Side-chain replacements in a nanobody against a streptococcal DUF5082 protein

The target is a DUF5082 domain-containing protein from Streptococcus.

Target sequence: MGKAAIQAQINAKRGELIVLNGKISELTACLNALTAFSTDIEYVLKSHEHIKATYHLAGTPYLNETNNEEDIIKQAERSLSEKKDEVVRKLSLKIVELEGQKLAIGTAITILEMSKSMTKEA

Starting nanobody (VHH), numbered sequentially along the chain: QLQLVESGGGLVQPGGSLRLSCAASGFTFSDYGMAWVRQPHGKGLEYIATITKTGVYQYYSDSVKGRFTISRDNAKNTLYLQMNSLKPEDTAMYYCARLDHDGNNFSLYKGQGTQVTVSS

The two are predicted to dock like this:
């Protein structure tokens, strides 16, 4: 195989690397944003607990209704947290997979570069 | 300094199996992806397989897919290649390799190799 044909294969594989780097960058940005995510429901719960502690609201009918609302909100938080954790896990695995593809393509490029430097012109 | 020492090569009949080992030293093995490459006599280097630093993902050339298995043991700083259903065309010097990259610049560090000969 001549030097020009080897270089064409290198160029094609470097193009694949550019696409992979772009995908990894996008997924990493998504992972970072998702990791920083906090639910609006959690802020409401914390504010409610603060109001109860600050104003000493302890009447039995008020407390019973407040406890029911807190239970519903905590169930929603748990569901949201579980979905967040699932997406974070899947996203992390995909990034590791793409990094592995980069490694395989980089290995192939390195071998092609070595082959090109050893090729004699006729 | 950085050392990659391959072993386990030898003479085997067609259809046979061999397991190659590569002992790594002089660097933090678990920080790097690793590869196997081979060189048939009088020919250029050929890509065989790549494994990620954790070992979770493996990649193979079409010529060996389904017959060869790359694996690693990061506790022992060792890379492996299980070769099954060997053919005469698998005869080559086999090298363990570490791939370094810095952005788009790649370099390959390979050991001295171990000879595999598949012959009747």
């Amino acid at each position: 195989m001549g030097k020009a044909a080897i270089q064409a294969q290198i160029n094609a594989k470097r193009g694949e690397l550019i696409v992979l780097n772009g995908k990894i960058s996008e997924l990493t940005a998504c992972l970072n944003a998702l990791t920083a995510f906090s639910t609006d429901i959690e802020y409401v719960l914390k504010s409610h607990e603060h109001i109860k502690a600050t104003y000493h609201l302890a009447g039995t009918p008020y407390l019973n209704e407040t406890n029911n609302e807190e239970d519903i909100i905590k169930q929603a938080e748990r569901s949201l947290s579980e979905k967040k954790d699932e997406v974070v896990r899947k996203l992390s695995l995909k990034i590791v997979e793409l990094e592995g593809q980069k490694l395989a393509i980089g290995t192939a490029i390195t071998i092609l570069e070595m082959s090109k430097s050893m090729t004699k012109e006729a | 300094q950085l050392q990659l020492v391959e072993s386990g090569g030898g003479l085997v009949q067609p259809g046979g199996s061999l397991r190659l080992s590569c002992a790594a030293s002089g660097f933090t093995f678990s920080d790097y992806g690793m590869a196997w490459v081979r060189q048939p006599h009088g020919k250029g280097l050929e890509y065989i397989a790549t494994i990620t630093k954790t070992g979770v993902y493996q990649y193979y050339s079409d010529s060996v897919k389904g017959r060869f298995t790359i694996s690693r043991d990061n506790a022992k700083n060792t890379l492996y290649l299980q070769m099954n259903s060997l053919k005469p065309e698998d005869t080559a010097m086999y090298y363990c390799a570490r791939l370094d990259h810095d952005g788009n610049n790649f370099s390959l560090y390979k050991g001295q190799g171990t000879q595999v000969t598949v012959s009747s």

However plausible they seem, all structures and binding effects here are computed predictions, not measurements.

The first mutant combines M34W, L99E and S107Q, and predicted binding drops far below that of the parent, meaning the best design so far. No reliable binding orientation emerges. Binder L99 originally rests against target L103, G106 and T107, while binder M34 and S107 only graze the surface. Burying a charge at 99 is probably costly, though any of the three replacements could be responsible.

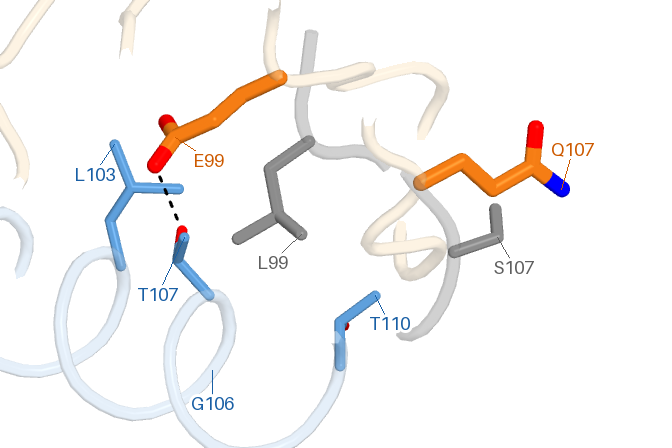
L99E and S107Q near target L103, G106, T107 and T110, with old side chains gray, new ones orange and target residues blue. Only one of the repeated predictions is pictured each time, with dashes for its possible hydrogen bonds; the text follows the consensus of the predictions, so the two can differ.

The H101E, F106Y mutant will presumably bind on par with the parent, which is kept. Binder H101 only brushes target K102, and glutamate finds no lasting partner despite its complementary charge. At binder position 106, tyrosine keeps the contact with target G106 but gives up L17.

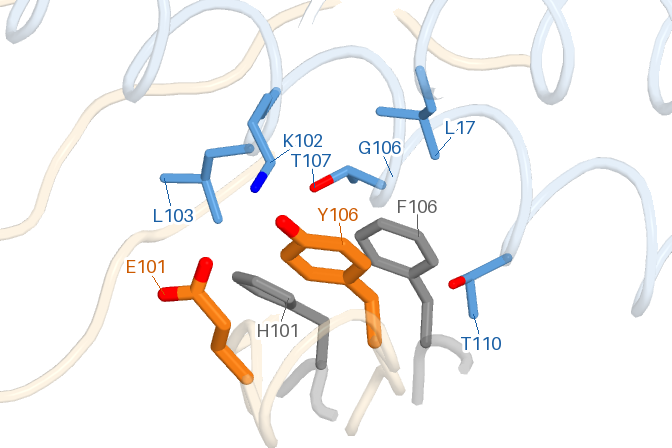
F106Y and H101E with target L17, K102, L103, G106, T107 and T110.

With H101Y alone, modelled target engagement is comparable to the parent's. The larger ring now lies against target K102, but this extra packing apparently adds little, and the replacement is not retained.

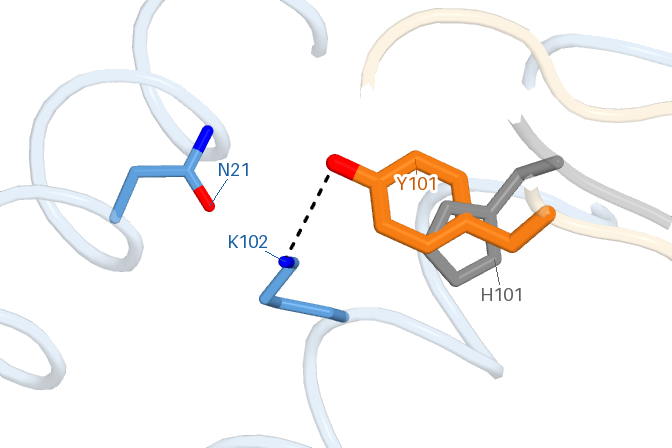
H101Y beside target N21 and K102.

The mutant carrying A35R, Y59H and N104D is predicted to be a far weaker binder, with no dependable placement on the target. In the parent, Y59 hydrogen-bonds to the backbone of target E97 and Q101 and covers G100, Q101 and A104, a reach histidine may lack. Binder A35 just meets target T107, so arginine could crowd that spot, and the backbone of binder N104 bonds to target R14. The effects cannot be separated.

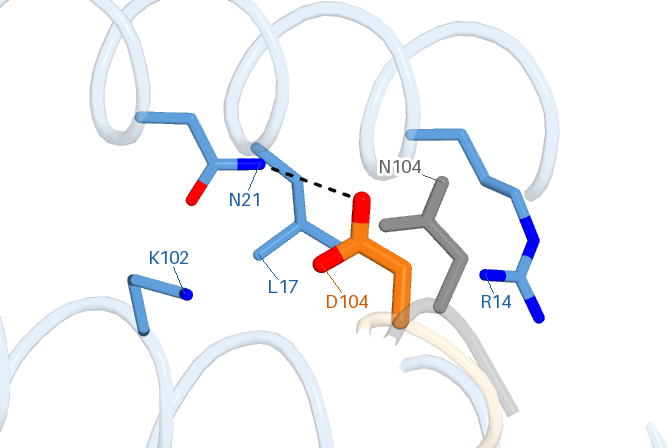
N104D with target R14, L17, N21 and K102.

I51L leaves predicted binding flat, and the parent stays. Either side chain only skims target L103. Elsewhere, the backbone of binder L45 gains a hydrogen bond to target S115, binder N104 trades its bond with target R14 for one with K102, and binder F106 leaves target L17. These shifts seem either minor or mutually cancelling.

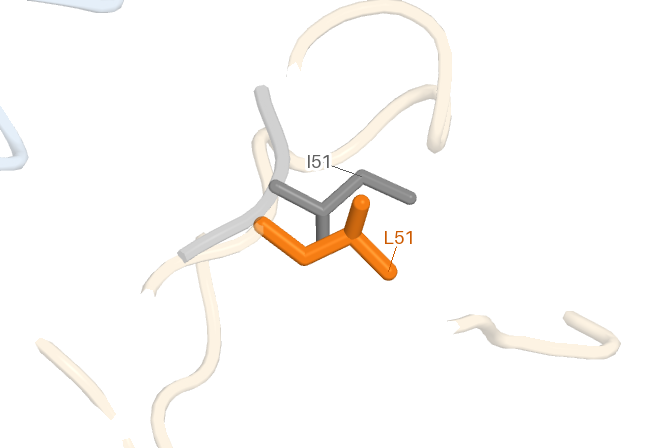
I51L, with no target residue near enough to draw.

Per the model, binding after Y59L and L108N moves sharply downward, and the complex has no trustworthy arrangement. Leucine cannot supply the hydroxyl that binder Y59 offers the target backbone. Asparagine puts a polar amide where binder L108 leans on target T110. Either loss could matter.

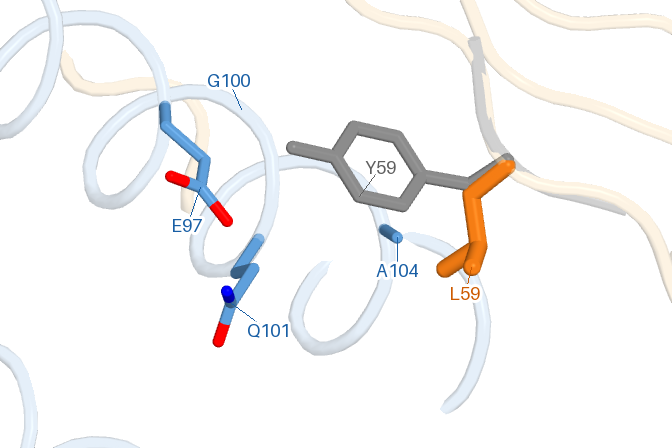
Y59L, overlaid on the parent's pose, with target E97, G100, Q101 and A104.

The L108I mutant is expected to bind more strongly and becomes the parent. Leucine packs against target T110 alone, whereas isoleucine also reaches M114. Both are hydrophobic and equal in size, so branching closer to the backbone probably fits this stretch of helix better. Binder Y47 also gains target A108. The binder's L45 bond to target S115 appears and its contacts with target R14 and L17 lapse, but those shifts also accompany the neutral I51L.

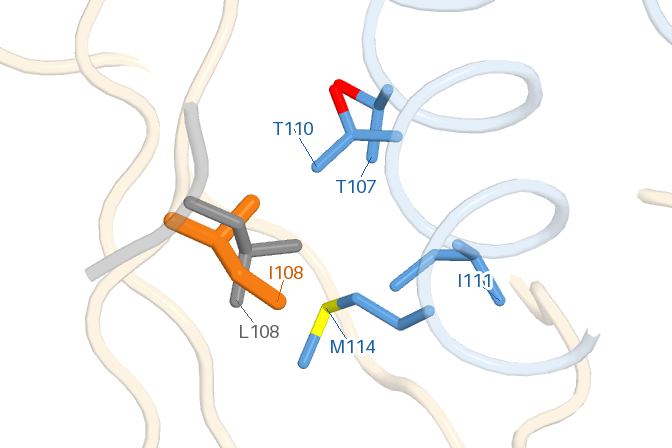
L108I among target T107, T110, I111 and M114.

Pairing A35Y with I108L greatly reduces computed engagement and leaves no credible docking. The reversion removes the isoleucine that contacts target T110 and M114, but it only restores the starting residue, which supports a defined interface. The collapse therefore points to A35Y. As with arginine, the space beside target T107 is probably too tight.

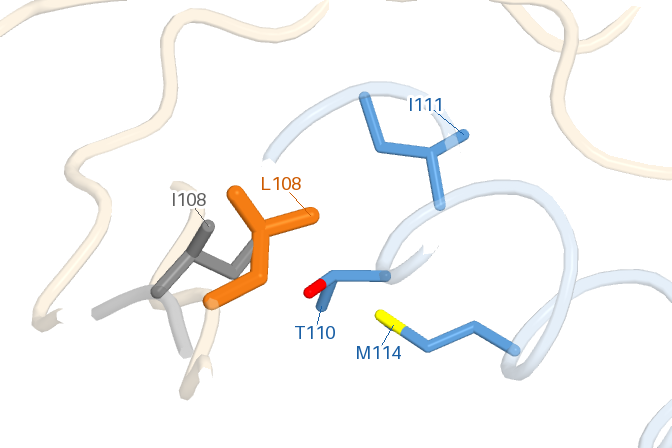
I108L with target T110, I111 and M114.

As a variant of the parent, G103N is predicted to be about equally effective and is set aside. The binder's glycine is at the fringe of target K102, and asparagine makes no persistent contact, so the added amide seems to have nothing to do.

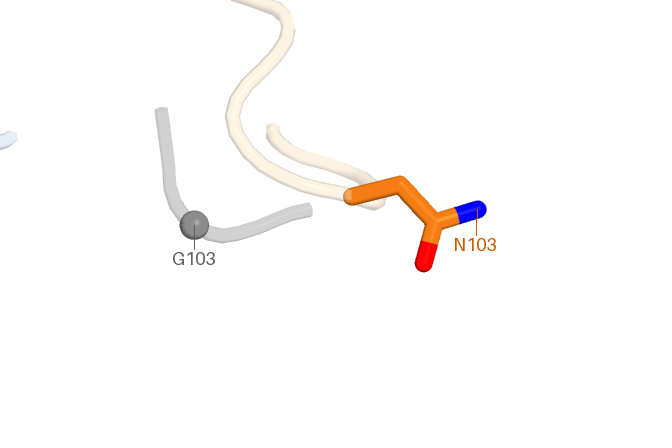
G103N, with the old binder overlaid on the new pose and no target residue near enough to draw.

L99H sends predicted binding far down, and the binder no longer settles convincingly on the target. The parent's leucine sits against target L103 and T107. This single replacement shows that position 99 is sensitive, probably because a rigid, polar ring fits poorly so close to the helix.

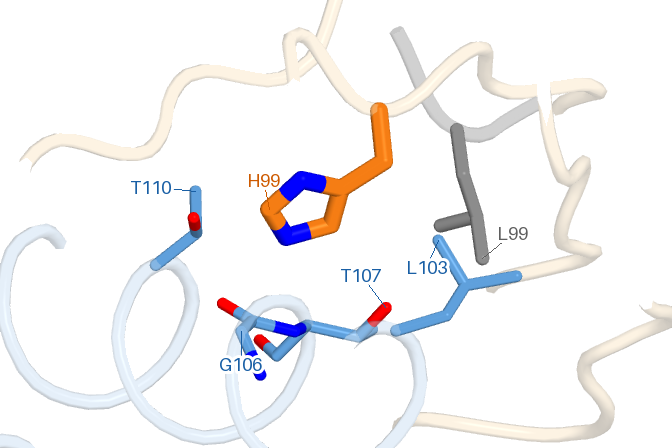
L99H facing target L103, G106, T107 and T110.

After L99M and H101Y, modelled binding moves downward. Methionine keeps leucine's partners, target L103 and T107, while binder residue 101 goes from grazing target L103 to lying against K102. The contacts alone do not explain the loss. Since H101Y is neutral in the earlier parent, the longer, more flexible methionine is the likelier cause.

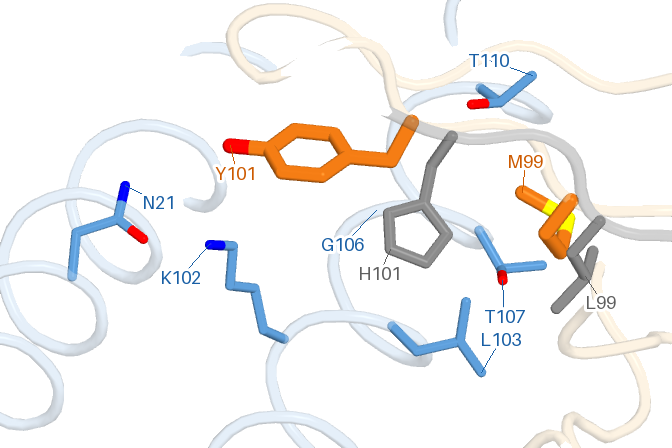
L99M and H101Y with target N21, K102, L103, G106, T107 and T110.

The L99T, H101S mutant is expected to show stronger binding, and both replacements carry forward. Threonine keeps target T107 but releases L103, which serine, like the histidine before it, only brushes. Binder I108 now also meets target I111. Smaller side chains may let the binder seat more closely, although neither replacement can be credited alone.

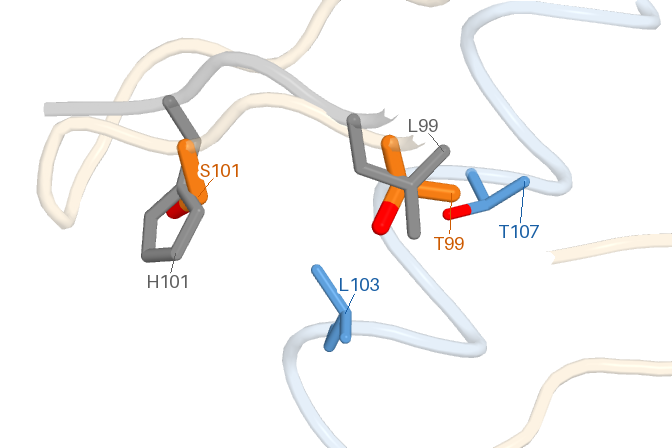
L99T and H101S beside target L103 and T107.

With T52W and I108N, predicted engagement is much reduced, and no reliable complex results. Binder T52 lies at the edge of target G100, where tryptophan may be too bulky. Asparagine replaces the hydrophobic side chain spanning target T110, I111 and M114. Both mutants with asparagine at 108 fare badly, but each carries another replacement.

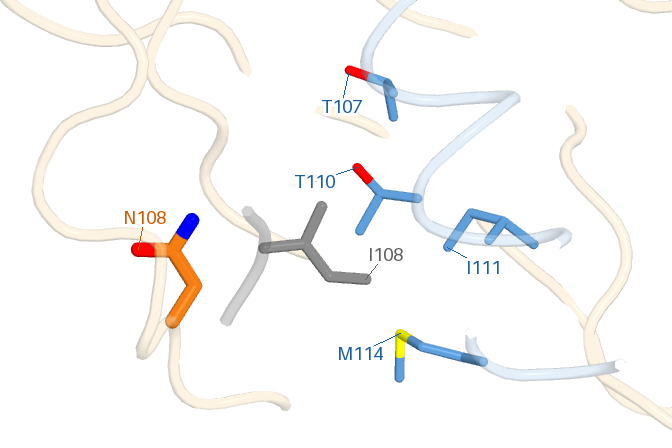
I108N, overlaid on the parent's pose, with target T107, T110, I111 and M114.

N104L gives a binder computed to be about as effective as the parent, so it is not adopted. Asparagine hardly reaches target N21 and K102, whereas leucine nestles against L17 and N21. Binder T99 gains packing with target L103 and a hydrogen bond to T107, and binder F106 regains target L17. Added contacts evidently do not guarantee a better prediction.

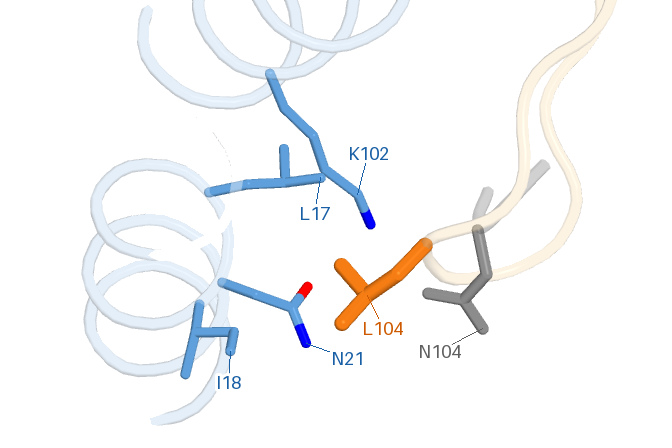
N104L near target L17, I18, N21 and K102.

Y57L, S101E and N104L together bring predicted binding up, and this mutant becomes the parent. Leucine at 57 preserves tyrosine's packing against target V96 and E97. Where serine only skims target L103, glutamate lies along target K102 and forms a salt bridge with it. Binder L104, T99 and F106 gain the same contacts as with N104L alone. Because that mutant is neutral, the benefit probably involves the salt bridge, Y57L or the combination.

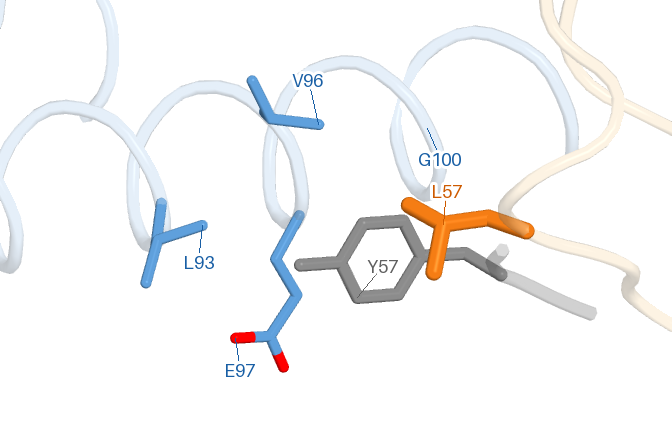
Y57L with target L93, V96, E97 and G100.

Per the model, binding after E101L moves downward, so glutamate stays. Leucine still touches target K102 but cannot pair with its charge, which suggests that the salt bridge matters beyond packing. Glutamate makes no such bridge in the earlier H101E, F106Y mutant, so its value seems to depend on the surrounding residues.

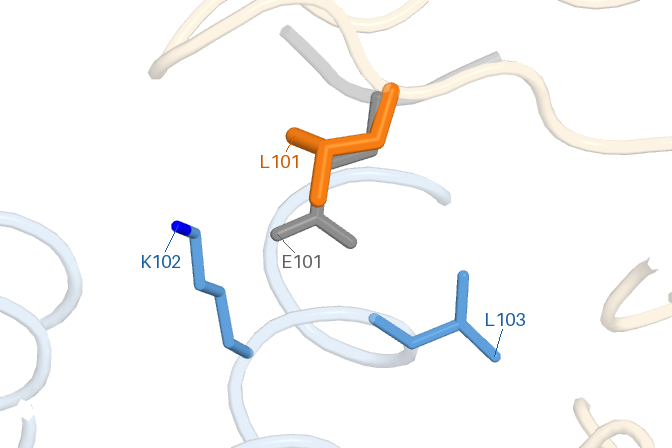
E101L beside target K102 and L103.

The best design overall carries Y57L, L99T, H101E, N104L and L108I, and is predicted to bind far better than the starting nanobody.

Final sequence: QLQLVESGGGLVQPGGSLRLSCAASGFTFSDYGMAWVRQPHGKGLEYIATITKTGVLQYYSDSVKGRFTISRDNAKNTLYLQMNSLKPEDTAMYYCARTDEDGLNFSIYKGQGTQVTVSS

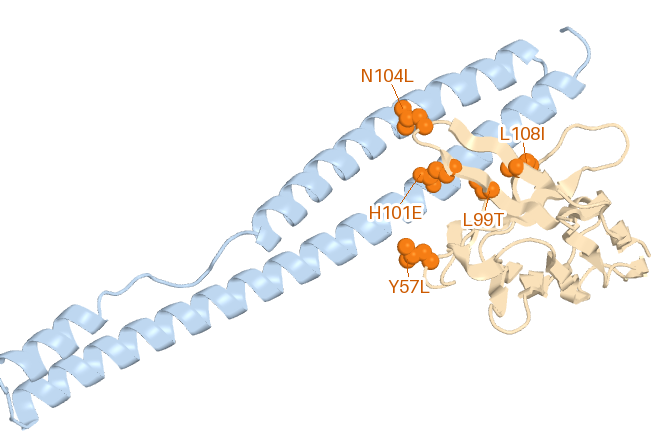
The final complex, with the target pale blue, the binder pale orange and side chains that differ from the start as orange spheres.

The predictions favor a binder that covers the target's helical face from V96 to M118 with well-fitted hydrophobic groups and selected polar partners. The clearest preferences are isoleucine at binder position 108, against target T110, I111 and M114, and glutamate at 101 when it can pair with target K102. At binder position 99 they favor compact threonine, which can hydrogen-bond to target T107, though its benefit is never isolated.

Binder Y59 supplies an aromatic ring and hydrogen bonds to the target backbone, while binder V37, L45, Y47, T50 and F106 provide further packing. Leucines fit at binder position 57, against target V96 and E97, and at 104, against target L17 and N21, without a demonstrated gain of their own. The predictions disfavor histidine at binder position 99 and bulk at 35. With less certainty, since these replacements come alongside others, they also argue against glutamate or methionine at 99, asparagine at 108, tryptophan at 34 or 52, and giving up Y59.